Designing a minibinder for a peptidase C39-like domain

How does a small helical protein grip a surface that mixes aromatic rings, charged side chains and exposed backbone? Burying a ring is usually favorable, but a polar group stripped of water needs a new partner. That is the problem facing our 63-residue minibinder on its target, a peptidase C39-like domain-containing protein from Lactobacillales.

Target sequence: MRMKWEKKHTLEESVEWRGLPESEMEPFKAYVNGKTPGICGTYAAAALTALMSKREGVVTQSMDELLKGMEASIEYAFPYRGTFYWDVQRGLNHEWKKYGYKTHFNLFSEKVVPRLLEDGVPVVVGTTAALGSPYKNHWVVVYQYAFDSNGKLWYKAYDNHGSITTVIPAVQTLCAIWLEKL

Starting binder: QILTKITKEEIESMVAFFEDLGFTLEELGKIRYNPELMEKFEKKYGKEQLKELIELIEAFLKV

Computed backbone of the complex, before any changes:
Amino acid sequence: MRMKWEKKHTLEESVEWRGLPESEMEPFKAYVNGKTPGICGTYAAAALTALMSKREGVVTQSMDELLKGMEASIEYAFPYRGTFYWDVQRGLNHEWKKYGYKTHFNLFSEKVVPRLLEDGVPVVVGTTAALGSPYKNHWVVVYQYAFDSNGKLWYKAYDNHGSITTVIPAVQTLCAIWLEKL
Amino acid sequence: QILTKITKEEIESMVAFFEDLGFTLEELGKIRYNPELMEKFEKKYGKEQLKELIELIEAFLKV
Repeated sequence: MRMKWEKKHTLEESVEWRGLPESEMEPFKAYVNGKTPGICGTYAAAALTALMSKREGVVTQSMDELLKGMEASIEYAFPYRGTFYWDVQRGLNHEWKKYGYKTHFNLFSEKVVPRLLEDGVPVVVGTTAALGSPYKNHWVVVYQYAFDSNGKLWYKAYDNHGSITTVIPAVQTLCAIWLEKL
Repeated sequence: QILTKITKEEIESMVAFFEDLGFTLEELGKIRYNPELMEKFEKKYGKEQLKELIELIEAFLKV
């Protein structure tokens, strides 16, 4: 019956968040995607790079330098508007190949995000309008996950819109992109 | 509209189907910029199917 349509996208209970500490995400509060059209893929890639560089002990550029340096390779390599997962991978691979890292991809974030976060690896994830996300199609950095009492998977993310504590149901996501050492 | 009821399992099956036939998801998303691949797809599945596939890929994967 059509009246069974459900719109609940809000986590309504206390859960145990697992993954990277929220305190590591504090510097990213200042980095808000204000461009029109937006460049959220570049913001997510730059934040992933800044976060991973600190955790891996690799010398890296500031967030401002990363945003400037990655925009062209991510946003403008092809004449389409918008950013696909392979564009985000291209920018990350260009930045990380010299350090012996490369990106990995899974179309379904649920298959990888909990394991990666248990290993201390943050993940770029896409929210998807076609799966009902109120964030529409958007790139975020997932740094924590939780299962609720019904077994539903939730993410906590940097959203490049002013929040480092955005909560997203995993079922409304597609694409997971992360870095691993070769 | 029924589009909001497409499951991730159905998406996975569709991707696997095209990959078995030699079309990666990335190639399909870039197909407008690859005339040779576009012709190969159109010959095998028709112009209408190509249009629908492009629209689906963009709706789900273009940010």

All structures and binding effects here are computed, not measured in a laboratory. Each variant is compared with its parent, the best design so far, and mutations are always in the binder.

Binder Lys30, in helix 2, lies against target Phe78 and Trp86, near the like charge of Arg90. Does Lys30Trp weaken the interaction?

Prediction: Yes, it weakens. Tryptophan keeps both aromatic partners, adds target Tyr80 and removes the charge, so the contacts do not explain the loss.

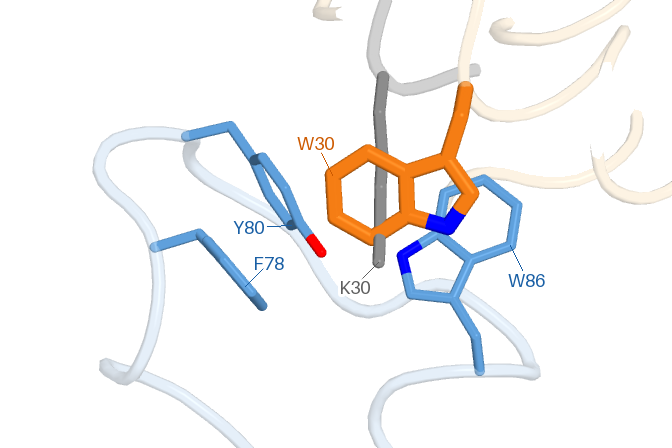
Lys30Trp beside target Phe78, Tyr80 and Trp86, with the old side chain gray, the new one orange and target residues blue. Dashes in these pictures mark polar contacts in a single prediction; the text counts only contacts that most of the models share.

Binder Leu25, also in helix 2, rests on target Tyr85 and Leu107. Does the Leu25Gln variant gain or lose affinity?

Prediction: It loses affinity. Glutamine instead meets target Phe105 and Asn106 and hydrogen-bonds to the Leu107 backbone. That bond probably fails to repay the loss of leucine's nonpolar fit.

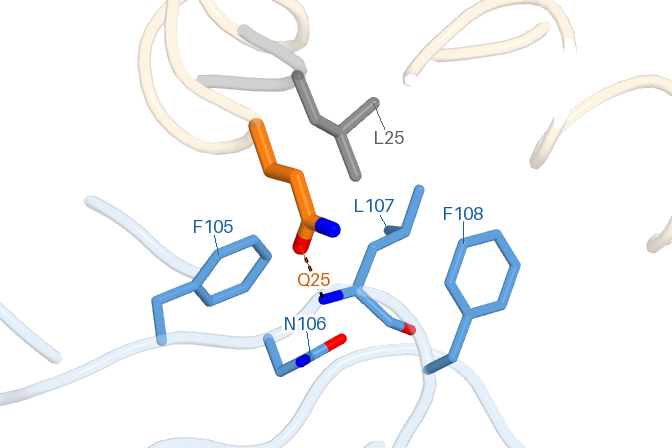
Leu25Gln near target Phe105, Asn106, Leu107 and Phe108, with the parent overlaid on the new pose.

Binder Glu12, in helix 1, touches target Phe108 and forms a salt bridge with Lys111, while binder Ile57, in helix 4, grazes target Phe84. After Glu12Gln and Ile57Gln, does binding go down?

Prediction: Yes, sharply. The glutamines retain those ring contacts, but the salt bridge disappears, as does a hydrogen bond from binder Ala59 to target Asn137. Either mutation could be responsible.

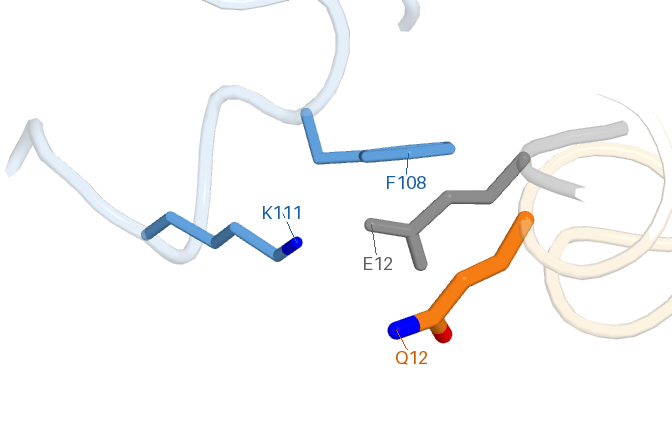
Glu12Gln with target Phe108 and Lys111.

Binder Ala59, in helix 4, makes that bond to target Asn137 through its backbone. Would Ala59Ser make the binder better?

Prediction: Probably not; it looks unchanged. The bond persists, presumably because it needs no particular side chain, while contacts elsewhere come and go. Alanine stays.

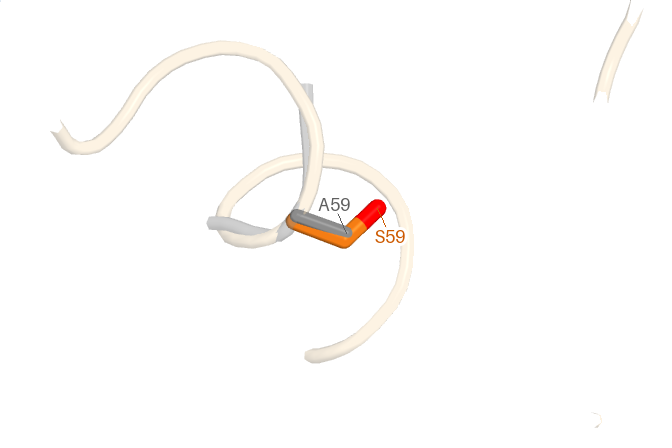
Ala59Ser, with no target residue close enough to draw.

Binder Leu61, in the C-terminal tail, leans on target Phe84. Does Leu61Glu weaken the interaction?

Prediction: Yes, it does. Glutamate hydrogen-bonds to the backbone of target Arg81 and Gly82, but the binder shifts, giving up contacts with target Lys111, Leu107 and Trp86. Those losses may outweigh the gains.

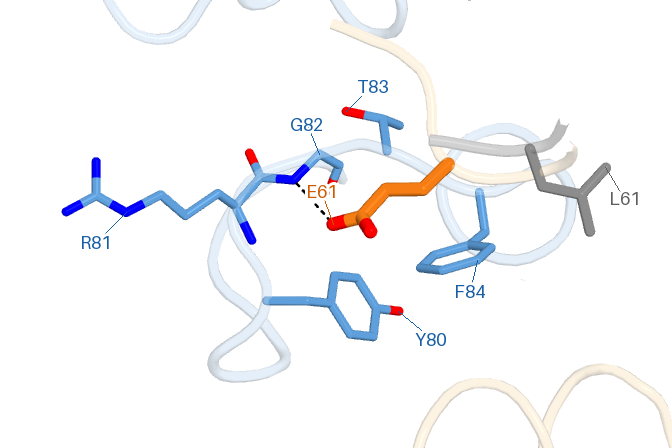
Leu61Glu along target Tyr80 through Phe84, with the parent overlaid on the new pose.

Return to binder Leu25, against target Tyr85 and Leu107. Does Leu25Phe gain or lose affinity relative to the parent?

Prediction: It loses affinity. The ring only brushes target Tyr85, Trp86 and Leu107. Together with the glutamine result, this suggests that shape matters here as well as hydrophobicity.

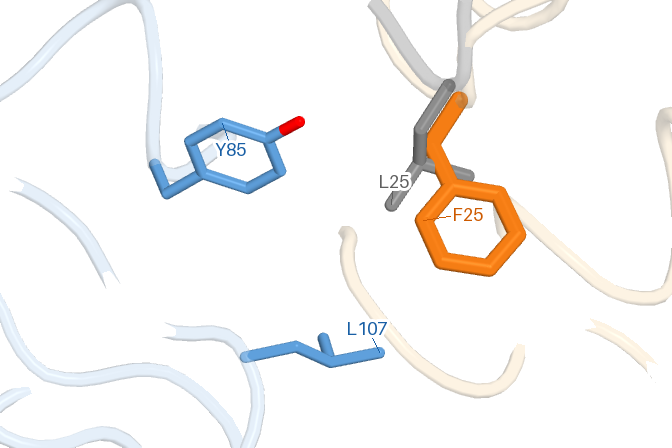
Leu25Phe with target Tyr85 and Leu107.

A turn beyond that same leucine, binder Gly29 scarcely reaches target Trp86. After Leu25His and Gly29Lys, does binding fall?

Prediction: Yes, steeply. The binder cannot be placed reliably, so there are no new contacts to interpret. Losing leucine may hurt, and lysine may crowd the space glycine leaves, but we cannot separate the two.

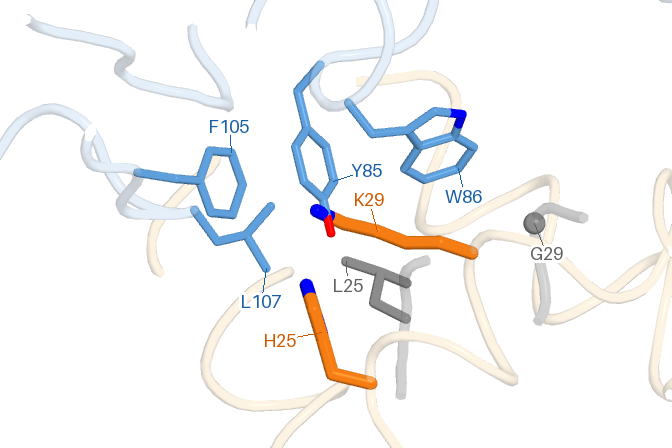
Leu25His and Gly29Lys overlaid on the parent's pose, near target Tyr85, Trp86, Phe105 and Leu107.

In the tail, binder Lys62 touches target Gly82 and Phe84, and its backbone bonds to Asn137. Would Lys62Tyr, combined with Leu25Phe at the target's Tyr85 and Leu107 patch, improve the binder?

Prediction: Probably not; it looks level with the parent. In a shifted pose, binder Phe25 meets target Tyr85 and Trp86. Binder Tyr62 lies against target Gly126, Asn137, His138 and Trp139 and hydrogen-bonds to Thr83 and Thr128. Since Leu25Phe alone is unfavorable, tyrosine may be compensating. The starting design remains the parent.

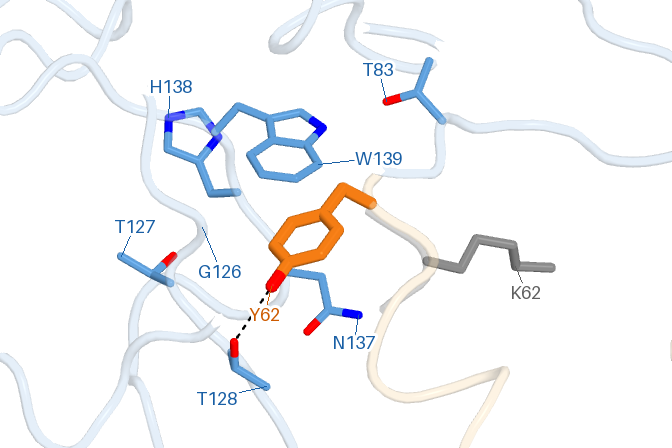
Lys62Tyr among target Thr83, Gly126, Thr128, Asn137, His138 and Trp139.

Start again from binder Lys62, beside target Gly82, Phe84 and Asn137. Does Lys62Phe alone weaken the interaction?

Prediction: No, the interaction tightens. The pose shifts, and phenylalanine settles against target Gly126, Asn137, His138 and Trp139, pairing backbone to backbone with Thr83. Binder Ile6, Ile11 and Tyr33 gain contacts, although the salt bridge to target Lys111 and some helix 2 packing are lost. Burying the ring plausibly pays for the rearrangement. This variant becomes the parent.

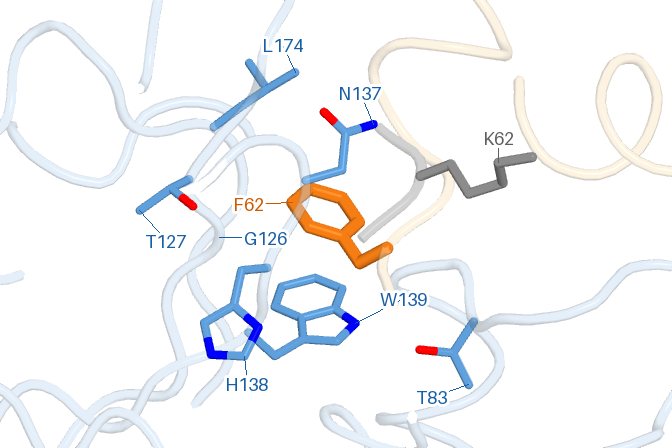
Lys62Phe among target Thr83, Gly126, Asn137, His138 and Trp139, with the old binder overlaid on the new pose.

Binder Tyr33, in helix 2, now touches target Phe78, Tyr80 and Phe84. Does Tyr33Val gain or lose affinity?

Prediction: Neither; affinity is conserved. Valine still reaches target Tyr80 and Phe84, so a smaller nonpolar group seems sufficient. The parent keeps tyrosine.

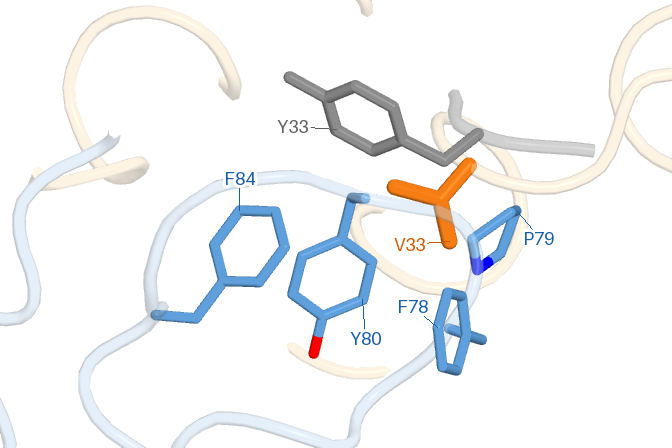
Tyr33Val with target Phe78, Pro79, Tyr80 and Phe84.

Binder Glu12, now without its salt bridge, still rests on target Phe108. After Glu12Leu, does binding go down?

Prediction: No, it stays level. Leucine covers the same ring, suggesting that the charge is dispensable in this pose. The mutation is not carried forward.

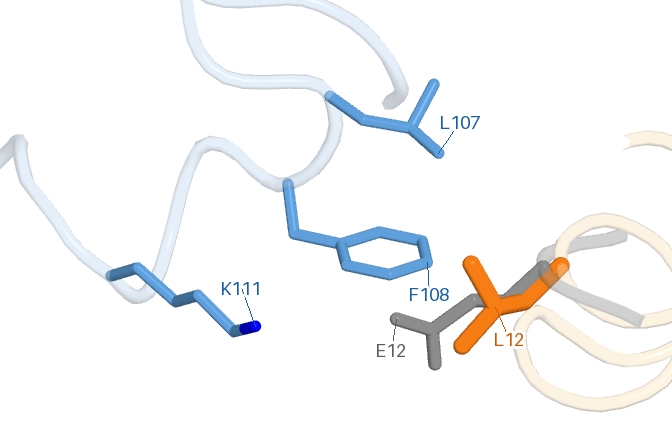
Glu12Leu with target Leu107, Phe108 and Lys111.

Binder Lys8, in helix 1, contacts target Phe108, Leu131 and Val171, forms a salt bridge with Glu110, and hydrogen-bonds to the backbone of Ala170 and Thr173. Would Lys8Leu make the binder better?

Prediction: Probably not; it looks unchanged. Leucine retains only target Phe108 and Leu131. Perhaps lysine's polar bonds do little more than repay the cost of shedding water, or new packing elsewhere compensates. Lysine stays.

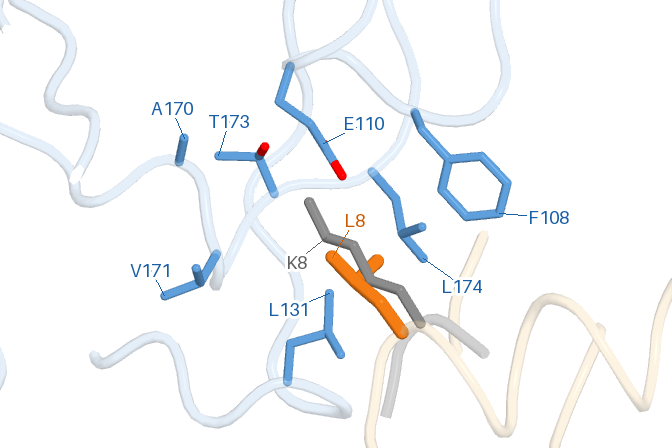
Lys8Leu among target Phe108, Glu110, Leu131, Ala170, Val171 and Thr173.

Binder Leu3, in the N-terminal loop, touches target Met3. Does Leu3Val weaken the interaction?

Prediction: No, it is essentially unaffected. Valine merely skims target Lys4 and Gly132, so the original contact probably contributes little. The parent is retained.

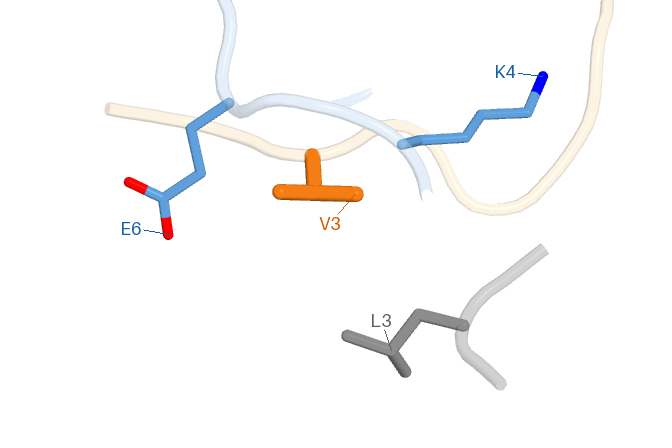
Leu3Val near target Lys4 and Glu6, with the parent overlaid on the new pose.

In helix 2, binder Glu26 lies on target Trp86, and binder Lys30 now only grazes target Phe78. Do Glu26Met and Lys30Phe together raise or lower affinity?

Prediction: They raise it. Methionine keeps the contact with target Trp86, and phenylalanine sits against Phe78. Nonpolar groups may suit these rings better than charges do, but neither mutation earns the credit alone. Tryptophan at binder position 30 fares worse in the starting design, so size or context probably matters too. Both mutations are carried forward.

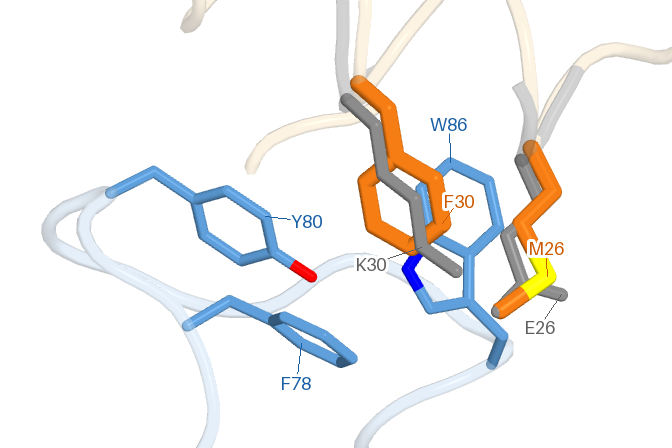
Glu26Met and Lys30Phe with target Phe78, Tyr80 and Trp86.

Binder Lys5, in the N-terminal loop, brushes target Arg2 and Ala130. Binder Phe60, in helix 4, nestles among target Phe84, Tyr85, Leu107, Leu174 and Cys175. After Lys5Thr and Phe60Tyr, does binding go down?

Prediction: Yes, by a large margin. Threonine meets target Trp5, while tyrosine leaves the pocket for target Ala130. A hydroxyl unwelcome in nonpolar surroundings is a plausible cause, though neither mutation is tested alone.

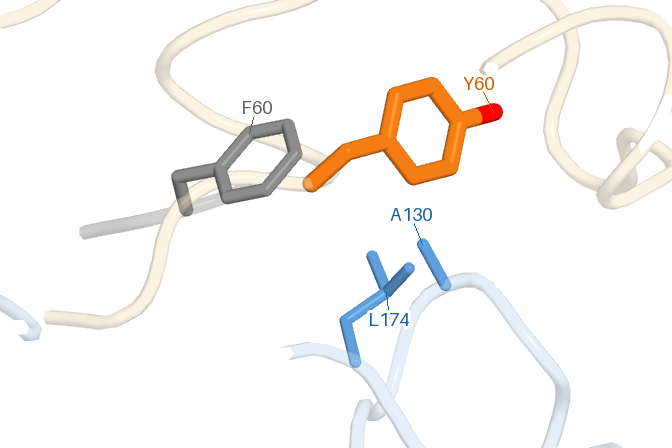
Phe60Tyr near target Ala130 and Leu174, with the parent overlaid on the new pose.

The best design overall carries Glu26Met, Lys30Phe and Lys62Phe. It is predicted to bind better than the starting design, and its interface is modelled with confidence.

Final binder: QILTKITKEEIESMVAFFEDLGFTLMELGFIRYNPELMEKFEKKYGKEQLKELIELIEAFLFV

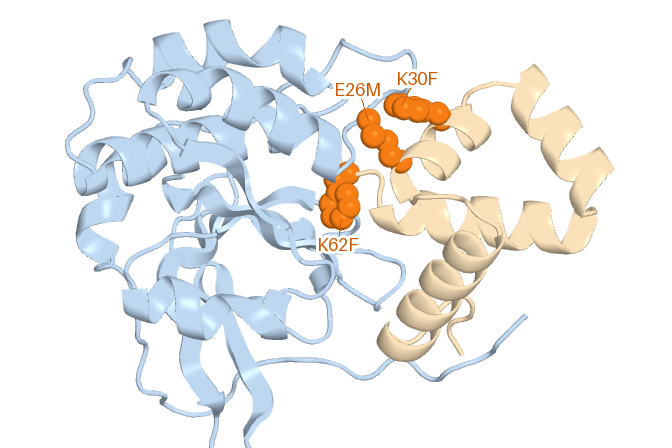
The final complex, with the target pale blue, the binder pale orange and the mutated side chains as orange spheres.

What, then, does this target want? The predictions favor phenylalanine at binder position 62, against target His138 and Trp139, with the tail's backbone bonding to target Thr83 and Asn137. They favor keeping binder Leu61 and Leu25, and probably Phe60 in its nonpolar pocket. Along helix 2, they prefer the pair Met26 and Phe30, facing target Trp86 and Phe78.

Binder positions 3, 8, 12, 33 and 59 tolerate the replacements tried, without predicted gain. In the starting design, the predictions argue against glutamine or phenylalanine at 25, tryptophan at 30 and glutamate at 61. The steepest predicted losses come from Glu12Gln with Ile57Gln, Leu25His with Gly29Lys, and Lys5Thr with Phe60Tyr. Each pair makes a hydrophobic position more polar, so the favored course is to preserve well-fitted nonpolar side chains, even where a replacement offers another hydrogen bond.